The target was a Cyanovirin-N domain-containing protein from Aspergillaceae.

Target sequence: MPFEPFHHSCQDITIDQSGTLHCRAMKHDGCLQDASLDLTRYIGNTNGYLVWKGRHFSRSAERLRFDQEDPYNRAVLSATLTTEGGDKRDSEINLAENIGNNNGQLYFRGWNR

Starting minibinder sequence: DEPLYEFYAQVIIDKYIDYSDAGLIDNIDEKDLEEVIKDYDPEESRQMADILLEWINNGDYSDIESVASTEEQRKDLRKFLKEMIKVLMAQ

Computed backbone of the complex, before any changes:
């Protein structure tokens, strides 16, 4: 079964300021269940850029928000990050690249890619 | 078929990260691992155990380099995976 990004089968998707993703994720039986995933386990801040396989991006981030870009199949996390020089930089990352839903459970697929 | 085992592997690696972050690699709780795999059927448990054992035996961590980049991390990961294999094979 090919990988399917989580936002294809999730409703009410939000990001809190701690960096935890929240939604109602569809199960195989068609029912929705509350789901969450701590993105600080998978995303970091490298000099003001959101990067996969980093950690703790929220420690130096502000104004976390989530937007879907349905025509482009994107599920975008945006934040204002502190750079190594102390400046602020707006950055975004497409969660659709690595976040899936399996039977109502959000997961990160990037560990073995 | 392959996406299911990819999902199982991601969940198992996430559990390893929980133990590693907590400094509990020397105190792995088998009941906690049993909870991770509670919904596996016997064929899934056997297949997953074979996958994990292949990682241990071949030493090929290229697919999971981000959690196994140092020898200490590889040693800790192997210790965790061996405990998970024990739990999988007990099913």
């Amino acid at each position: 079964m090919p990988f399917e990004p989580f936002h294809h089968s999730c409703q009410d998707i939000t990001i809190d300021q701690s960096g935890t993703l929240h939604c109602r994720a569809m199960k195989h039986d068609g029912c929705l269940q509350d789901a969450s995933l701590d993105l600080t386990r998978y995303i970091g801040n490298t000099n003001g850029y959101l990067v996969w396989k980093g950690r703790h991006f929220s420690r130096s981030a502000e104004r976390l928000r989530f937007d879907q870009e349905d025509p482009y199949n994107r599920a975008v996390l945006s934040a204002t990050l502190t750079t190594e020089g102390g400046d602020k930089r707006d950055s975004e990352i497409n969660l659709a690249e690595n976040i899936g839903n399996n039977n109502g459970q959000l997961y990160f697929r990037g560990w073995n890619r | 078929d392959e996406p299911l085992y990819e999902f199982y592997a991601q969940v198992i690696i996430d559990k390893y990260i929980d133990y590693s972050d907590a400094g509990l690699i020397d105190n792995i709780d088998e009941k906690d691992l049993e909870e991770v795999i509670k919904d596996y059927d016997p064929e899934e448990s056997r297949q997953m155990a074979d996958i994990l054992l292949e990682w241990i035996n071949n030493g090929d961590y290229s697919d999971i380099e981000s959690v196994a980049s140092t020898e200490e991390q590889r040693k800790d990961l192997r210790k965790f995976l061996k405990e998970m294999i024990k739990v999988l094979m007990a099913q």

All structures and binding outcomes described here came from computational prediction, and none was measured.

## Candidate 1: Gln10Ser

With Gln10Ser, predicted binding improved greatly over the starting design. Gln10, in the binder's first helix, had rested against the target's Tyr107, Phe108 and Trp111. Serine kept the Tyr107 contact and hydrogen-bonded to the backbone of Phe108, while binder Glu6 gained a salt bridge to target Arg109. The small hydroxyl side chain probably let the helix settle against this strand. This became the best design so far.

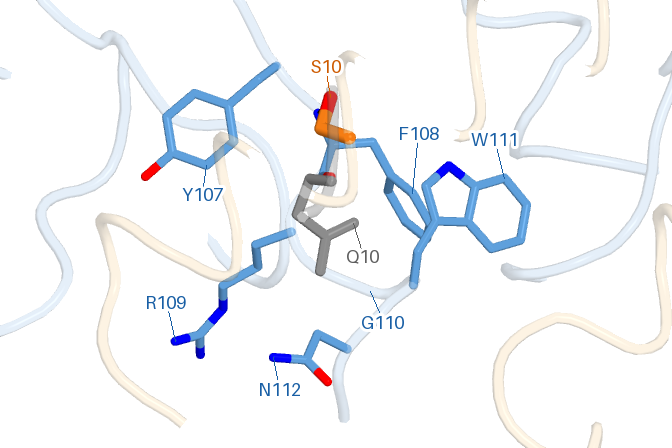
Gln10Ser near target Tyr107, Phe108 and Trp111, with the old side chain gray, the new one orange and target residues blue. Throughout, dashed lines are the polar contacts of just the one model drawn; the text counts only contacts that most of the models share.

## Candidate 2: Glu6Met + Ile13Gly + Ile64Leu + Val67Glu

Following Glu6Met + Ile13Gly + Ile64Leu + Val67Glu, the complex showed severely impaired predicted binding and had no reliable pose. Methionine could not replace Glu6's salt bridge to target Arg109. The other swaps all altered binder residues that had lain against target Trp111, so the blame could not be narrowed down. Candidate 1 stayed in place.

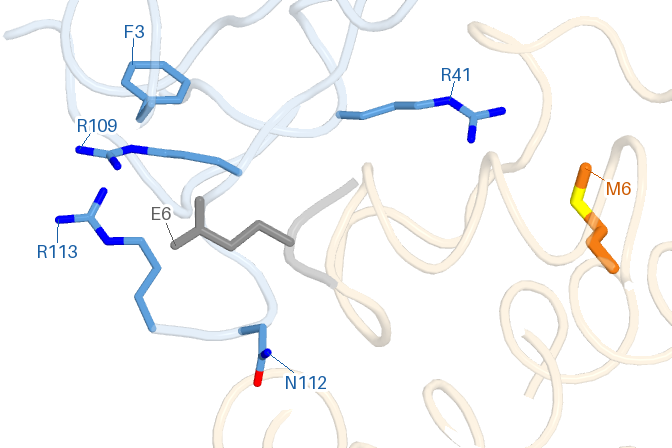
Glu6Met near target Arg109, overlaid on the earlier design's pose.

## Candidate 3: Pro3Ala + Ser10Gln + Trp55Glu + Asp63Asn

The Pro3Ala + Ser10Gln + Trp55Glu + Asp63Asn mutant was expected to bind far less avidly than the best design so far. Its placement on the target was uncertain. Besides undoing the helpful serine, it replaced the proline touching the target's N-terminus, the third-helix tryptophan touching target Trp111 and Asn112, and the charge paired with target Lys53. Any of these could have mattered, and none was kept.

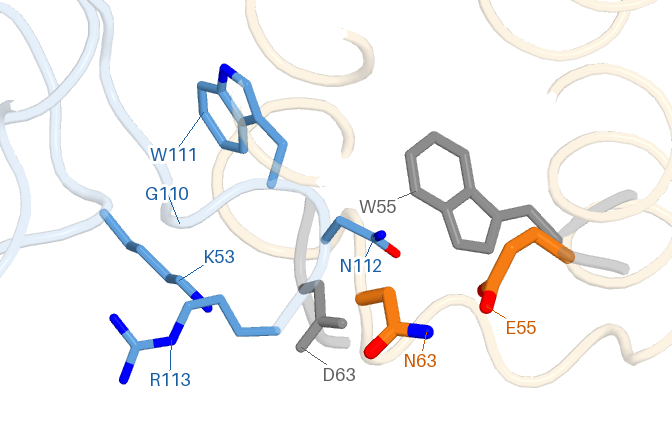
Asp63Asn and Trp55Glu near target Lys53, Trp111 and Asn112, overlaid on the earlier design's pose.

## Candidate 4: Ile13Arg

Introduced into the binder, Ile13Arg gave a predicted affinity that was badly compromised. Isoleucine in the first helix had lain against target Trp111, whereas arginine yielded no convincing complex. A charged group probably suited this nonpolar contact poorly, and the swap was dropped.

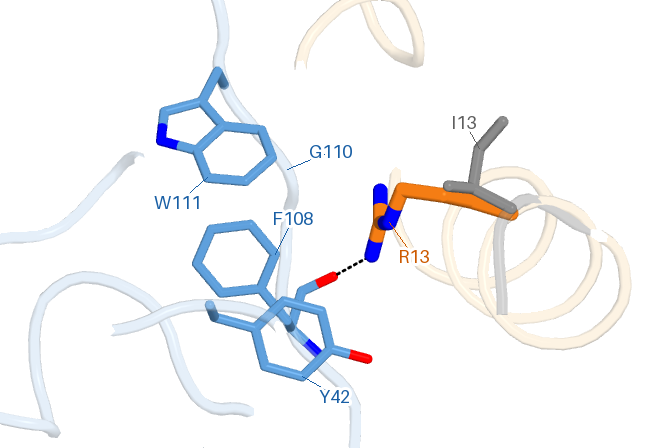
Ile13Arg near target Phe108 and Trp111.

## Candidate 5: Ile13Thr + Asp21Asn

For Ile13Thr + Asp21Asn, predicted affinity was sharply diminished versus the best design so far. No dependable pose emerged. Threonine offered target Trp111 less nonpolar surface, and asparagine lacked the charge for Asp21's salt bridge to target Arg55. Either loss might have been responsible, and both swaps were discarded.

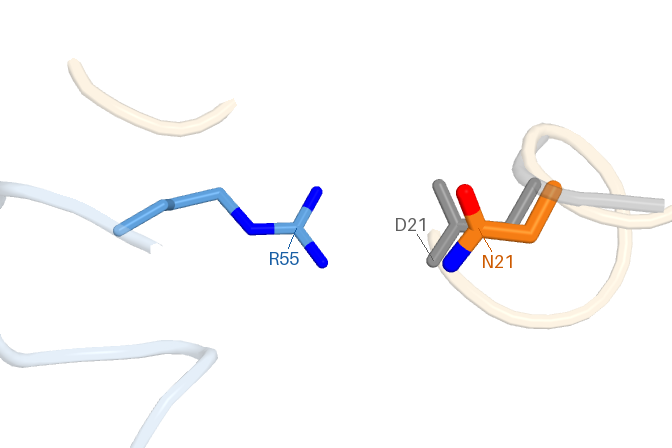
Asp21Asn near target Arg55, overlaid on the earlier design's pose.

## Candidate 6: Phe7Leu

With Phe7Leu, predicted binding suffered heavily. Phe7, in the first helix, had covered the target's Asn102, Gln105 and Tyr107. Leucine no longer reached Gln105, and binder Val67 lost touch with target Trp111. New contacts from binder Glu6 to target Arg113 and binder Ser66 to target Gly54 did not compensate. Phenylalanine, whose flat ring apparently fitted these strand residues better, was retained.

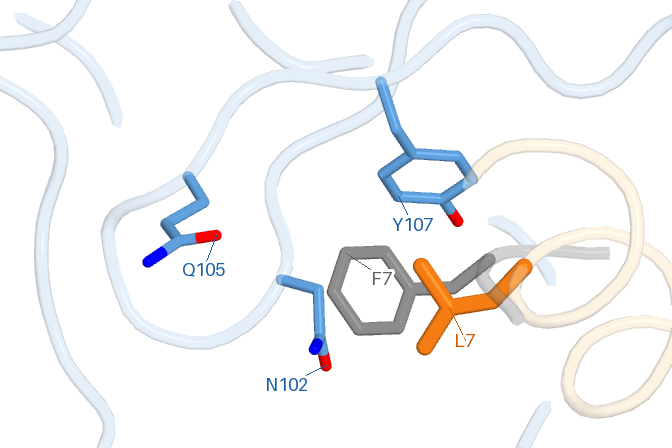
Phe7Leu beside target Asn102, Gln105 and Tyr107.

## Candidate 7: Ser10Ala + Asp18Gln

Following Ser10Ala + Asp18Gln, the complex showed much poorer predicted binding. Alanine still touched target Tyr107 but had no hydroxyl for the Phe108 backbone, and glutamine only grazed target Arg41, formerly Asp18's salt-bridge partner. The binder also lost Glu6's bridge to Arg109, Asp14's backbone hydrogen bond with Arg41 and Trp55's contact with Trp111. This suggested a general loosening, attributable to either swap or both, and neither was carried forward.

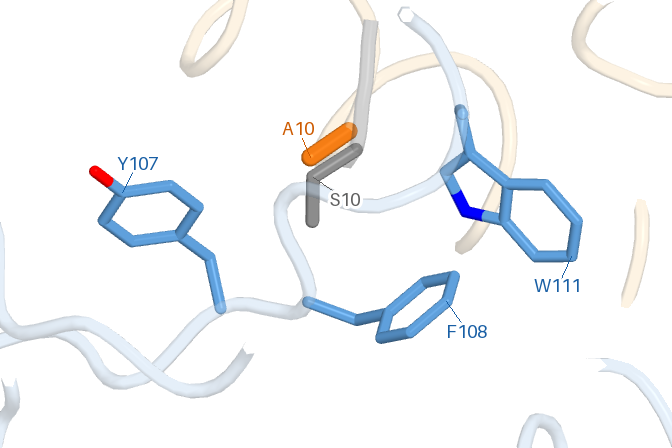
Ser10Ala near target Tyr107, Phe108 and Trp111.

## Candidate 8: Ile13Met + Met48Gln

The Ile13Met + Met48Gln mutant was expected to bind more avidly than the best design so far. Methionine lay against target Trp111 as isoleucine had, and position 48, in the third helix, made no lasting target contact before or after. Binder Ser66 picked up target Gly54, while binder Asp63 lost its hydrogen bond to the target's Arg113 backbone. Flexible methionine may have fitted the indole ring better, but the contacts did not settle which swap helped. Both were carried forward.

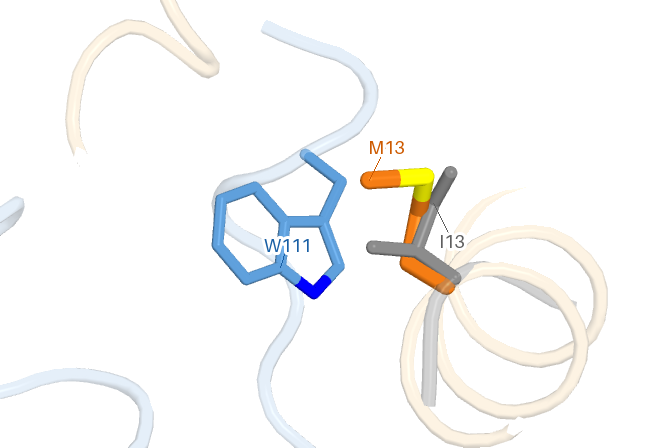
Ile13Met beside target Trp111.

## Candidate 9: Asp14Gln + Ser66Gln

Together, Asp14Gln + Ser66Gln gave a predicted affinity that was greatly reduced. Gln14 kept the hydrogen bond to target Tyr42, but the salt bridge and backbone hydrogen bond with target Arg41 gave way to simple contact. Binder Ser10 also lost its bond to target Phe108. In the binder's loop, Gln66 touched target Lys53 and Gly54 just as serine had, making the missing charge at 14 the likelier, though unproven, cause. Candidate 8 remained the best design so far.

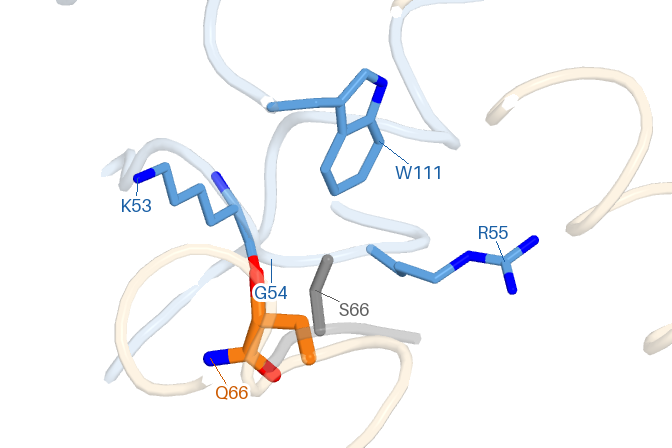
Ser66Gln near target Lys53, Gly54 and Arg55.

## Candidate 10: Asp1Leu + Phe7Leu + Ile51Val + Ile64Phe

For Asp1Leu + Phe7Leu + Ile51Val + Ile64Phe, predicted affinity fell far below that of the best design so far. The binder could not be placed reliably. Asp1 and Ile51 had only brushed target Asn112, while Ile64 had rested on target Trp111. Phe7Leu had already done harm alone, so this result said little about the other swaps. All were dropped.

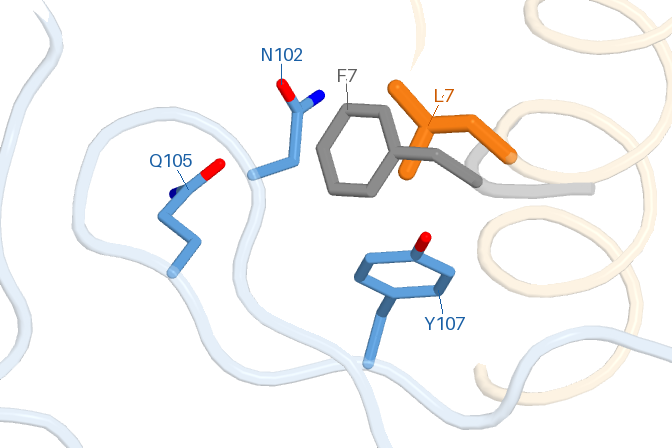
Phe7Leu next to target Asn102, Gln105 and Tyr107.

## Candidate 11: Tyr5Ala + Glu6Gln + Asp14Met + Asp18Met

With Tyr5Ala + Glu6Gln + Asp14Met + Asp18Met, predicted binding deteriorated severely, leaving no trustworthy pose. Tyr5 had been marginal to the interface, but Glu6 had paired with target Arg109, and Asp14 and Asp18 with target Arg41. Stripping these negative charges from the first helix plausibly explained the drop, and the set was rejected.

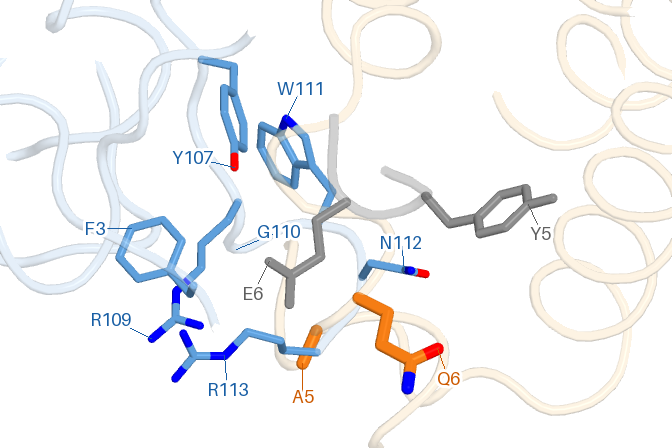
Glu6Gln and Tyr5Ala near target Arg109 and Asn112, overlaid on the earlier design's pose.

## Candidate 12: Val11Tyr + Met13Tyr

Following Val11Tyr + Met13Tyr, the complex showed strongly impaired predicted binding. Valine had skimmed target Gln105, and Tyr11 added only glancing contact with Asn102 and Tyr107. Tyr13 still met target Trp111. However, binder Phe7 lost Gln105, Trp55 lost Trp111, and Asp63 lost its salt bridge to Lys53. The bulkier rings may have pushed the binder out of position, and neither was kept.

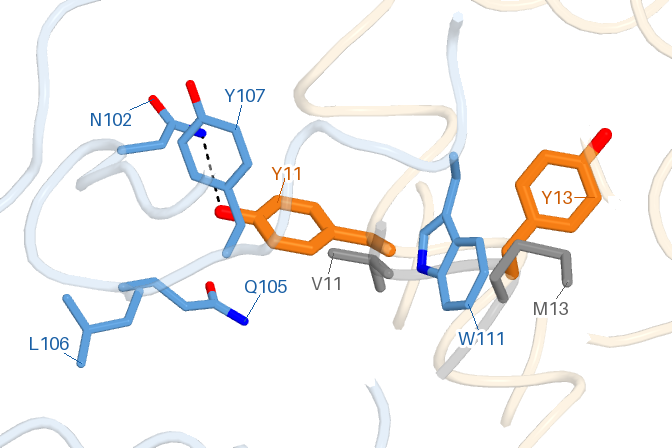
Val11Tyr and Met13Tyr near target Gln105, Tyr107 and Trp111.

## Candidate 13: Glu6Gln + Phe7Trp

The Glu6Gln + Phe7Trp mutant was predicted to bind much less tightly than the best design so far. Gln6 still touched target Arg109 but could not form the salt bridge. Trp7 reached the same target residues as phenylalanine had, so the lost charge was the more visible defect, although a poorly fitting larger ring was also possible. Both swaps were set aside.

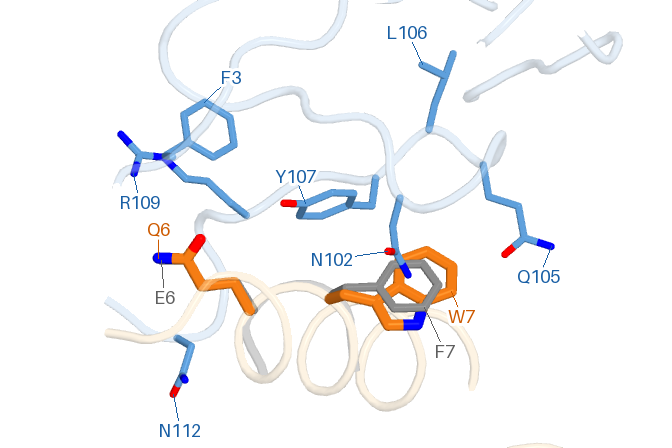
Glu6Gln and Phe7Trp near target Asn102, Gln105, Tyr107 and Arg109.

## Candidate 14: Met13Glu

On its own, Met13Glu gave a predicted affinity that was drastically lower. Methionine's contact with target Trp111 gave way to an unresolved pose. Together with the arginine result, this suggested that the site disfavored charge of either sign. Methionine stayed.

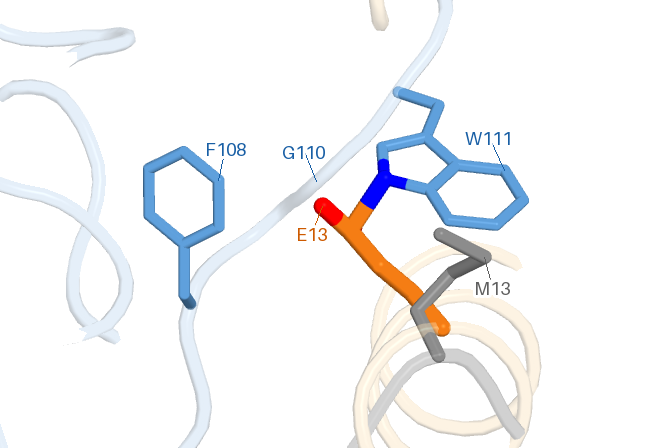
Met13Glu near target Phe108 and Trp111.

## Candidate 15: Tyr5Leu + Tyr40Phe + Glu54Asp + Ile64Lys

For Tyr5Leu + Tyr40Phe + Glu54Asp + Ile64Lys, predicted affinity improved over the best design so far. Leu5 merely brushed target Asn112, as tyrosine had, and binder positions 40 and 54 still made no persistent target contact. In the loop, Lys64 preserved isoleucine's contact with target Trp111 and added a hydrogen bond to its backbone. Lysine's carbon chain can lie along a ring while its amine reaches a carbonyl, making it the likeliest contributor, though it was never tested alone. The whole set was carried forward.

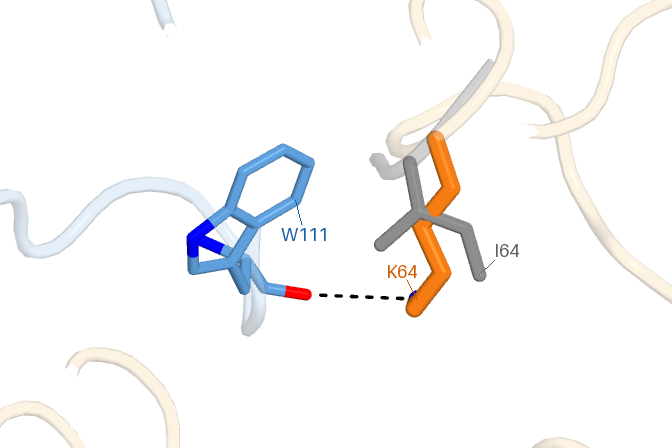
Ile64Lys beside target Trp111.

## Candidate 16: Leu4Tyr + Met13Leu + Asp63Glu + Lys64Glu

With Leu4Tyr + Met13Leu + Asp63Glu + Lys64Glu, predicted binding worsened greatly, and no credible complex was found. Glu64 lacked the amine that could bond to the target's Trp111 backbone. The other swaps reshaped the residue at 13 facing Trp111, lengthened the acid paired with target Lys53, and enlarged a residue at the edge of target Asn102. Their effects could not be separated, and none was adopted.

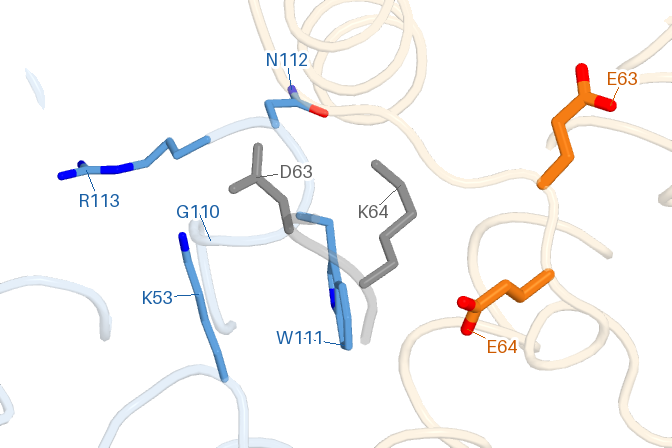
Asp63Glu and Lys64Glu near target Lys53, Trp111 and Arg113, overlaid on the earlier design's pose.

## Best design and target preferences

Candidate 15 was the best overall, with a confidently modelled interface and far better predicted binding than the start. It carried Tyr5Leu + Gln10Ser + Ile13Met + Tyr40Phe + Met48Gln + Glu54Asp + Ile64Lys.

Final sequence: DEPLLEFYASVIMDKYIDYSDAGLIDNIDEKDLEEVIKDFDPEESRQQADILLDWINNGDYSDKESVASTEEQRKDLRKFLKEMIKVLMAQ

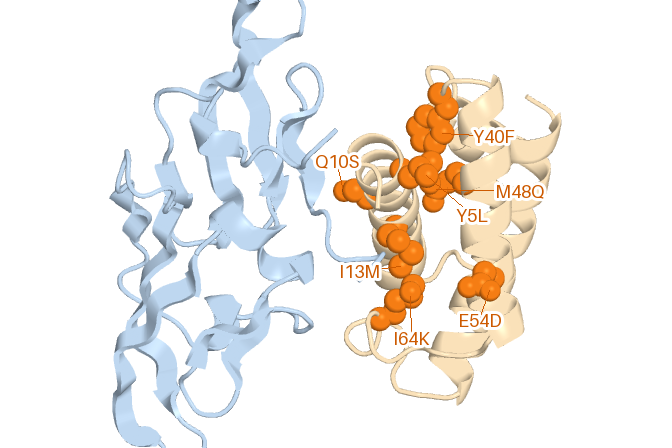
The final complex, with the target pale blue, the binder pale orange and side chains that differ from the start as orange spheres.

The predictions favored a first helix with phenylalanine at 7 against target Asn102, Gln105 and Tyr107, and serine at 10 bonding to the target's Phe108 backbone. Around target Trp111 they favored nonpolar contact from binder Met13, Ile17, Trp55 and Val67, with Lys64 also reaching the backbone. The best design met the target's positive charges with acids: binder Glu6 with Arg109, Asp14 and Asp18 with Arg41, Asp21 with Arg55, and Asp63 with Lys53.

The clearest things to avoid, each tested singly, were charge at binder position 13, leucine at 7 and glutamine in place of Ser10. The predictions also disfavored neutralizing the interface acids or adding bulky rings at 11 and 13, although that evidence came only from combined swaps.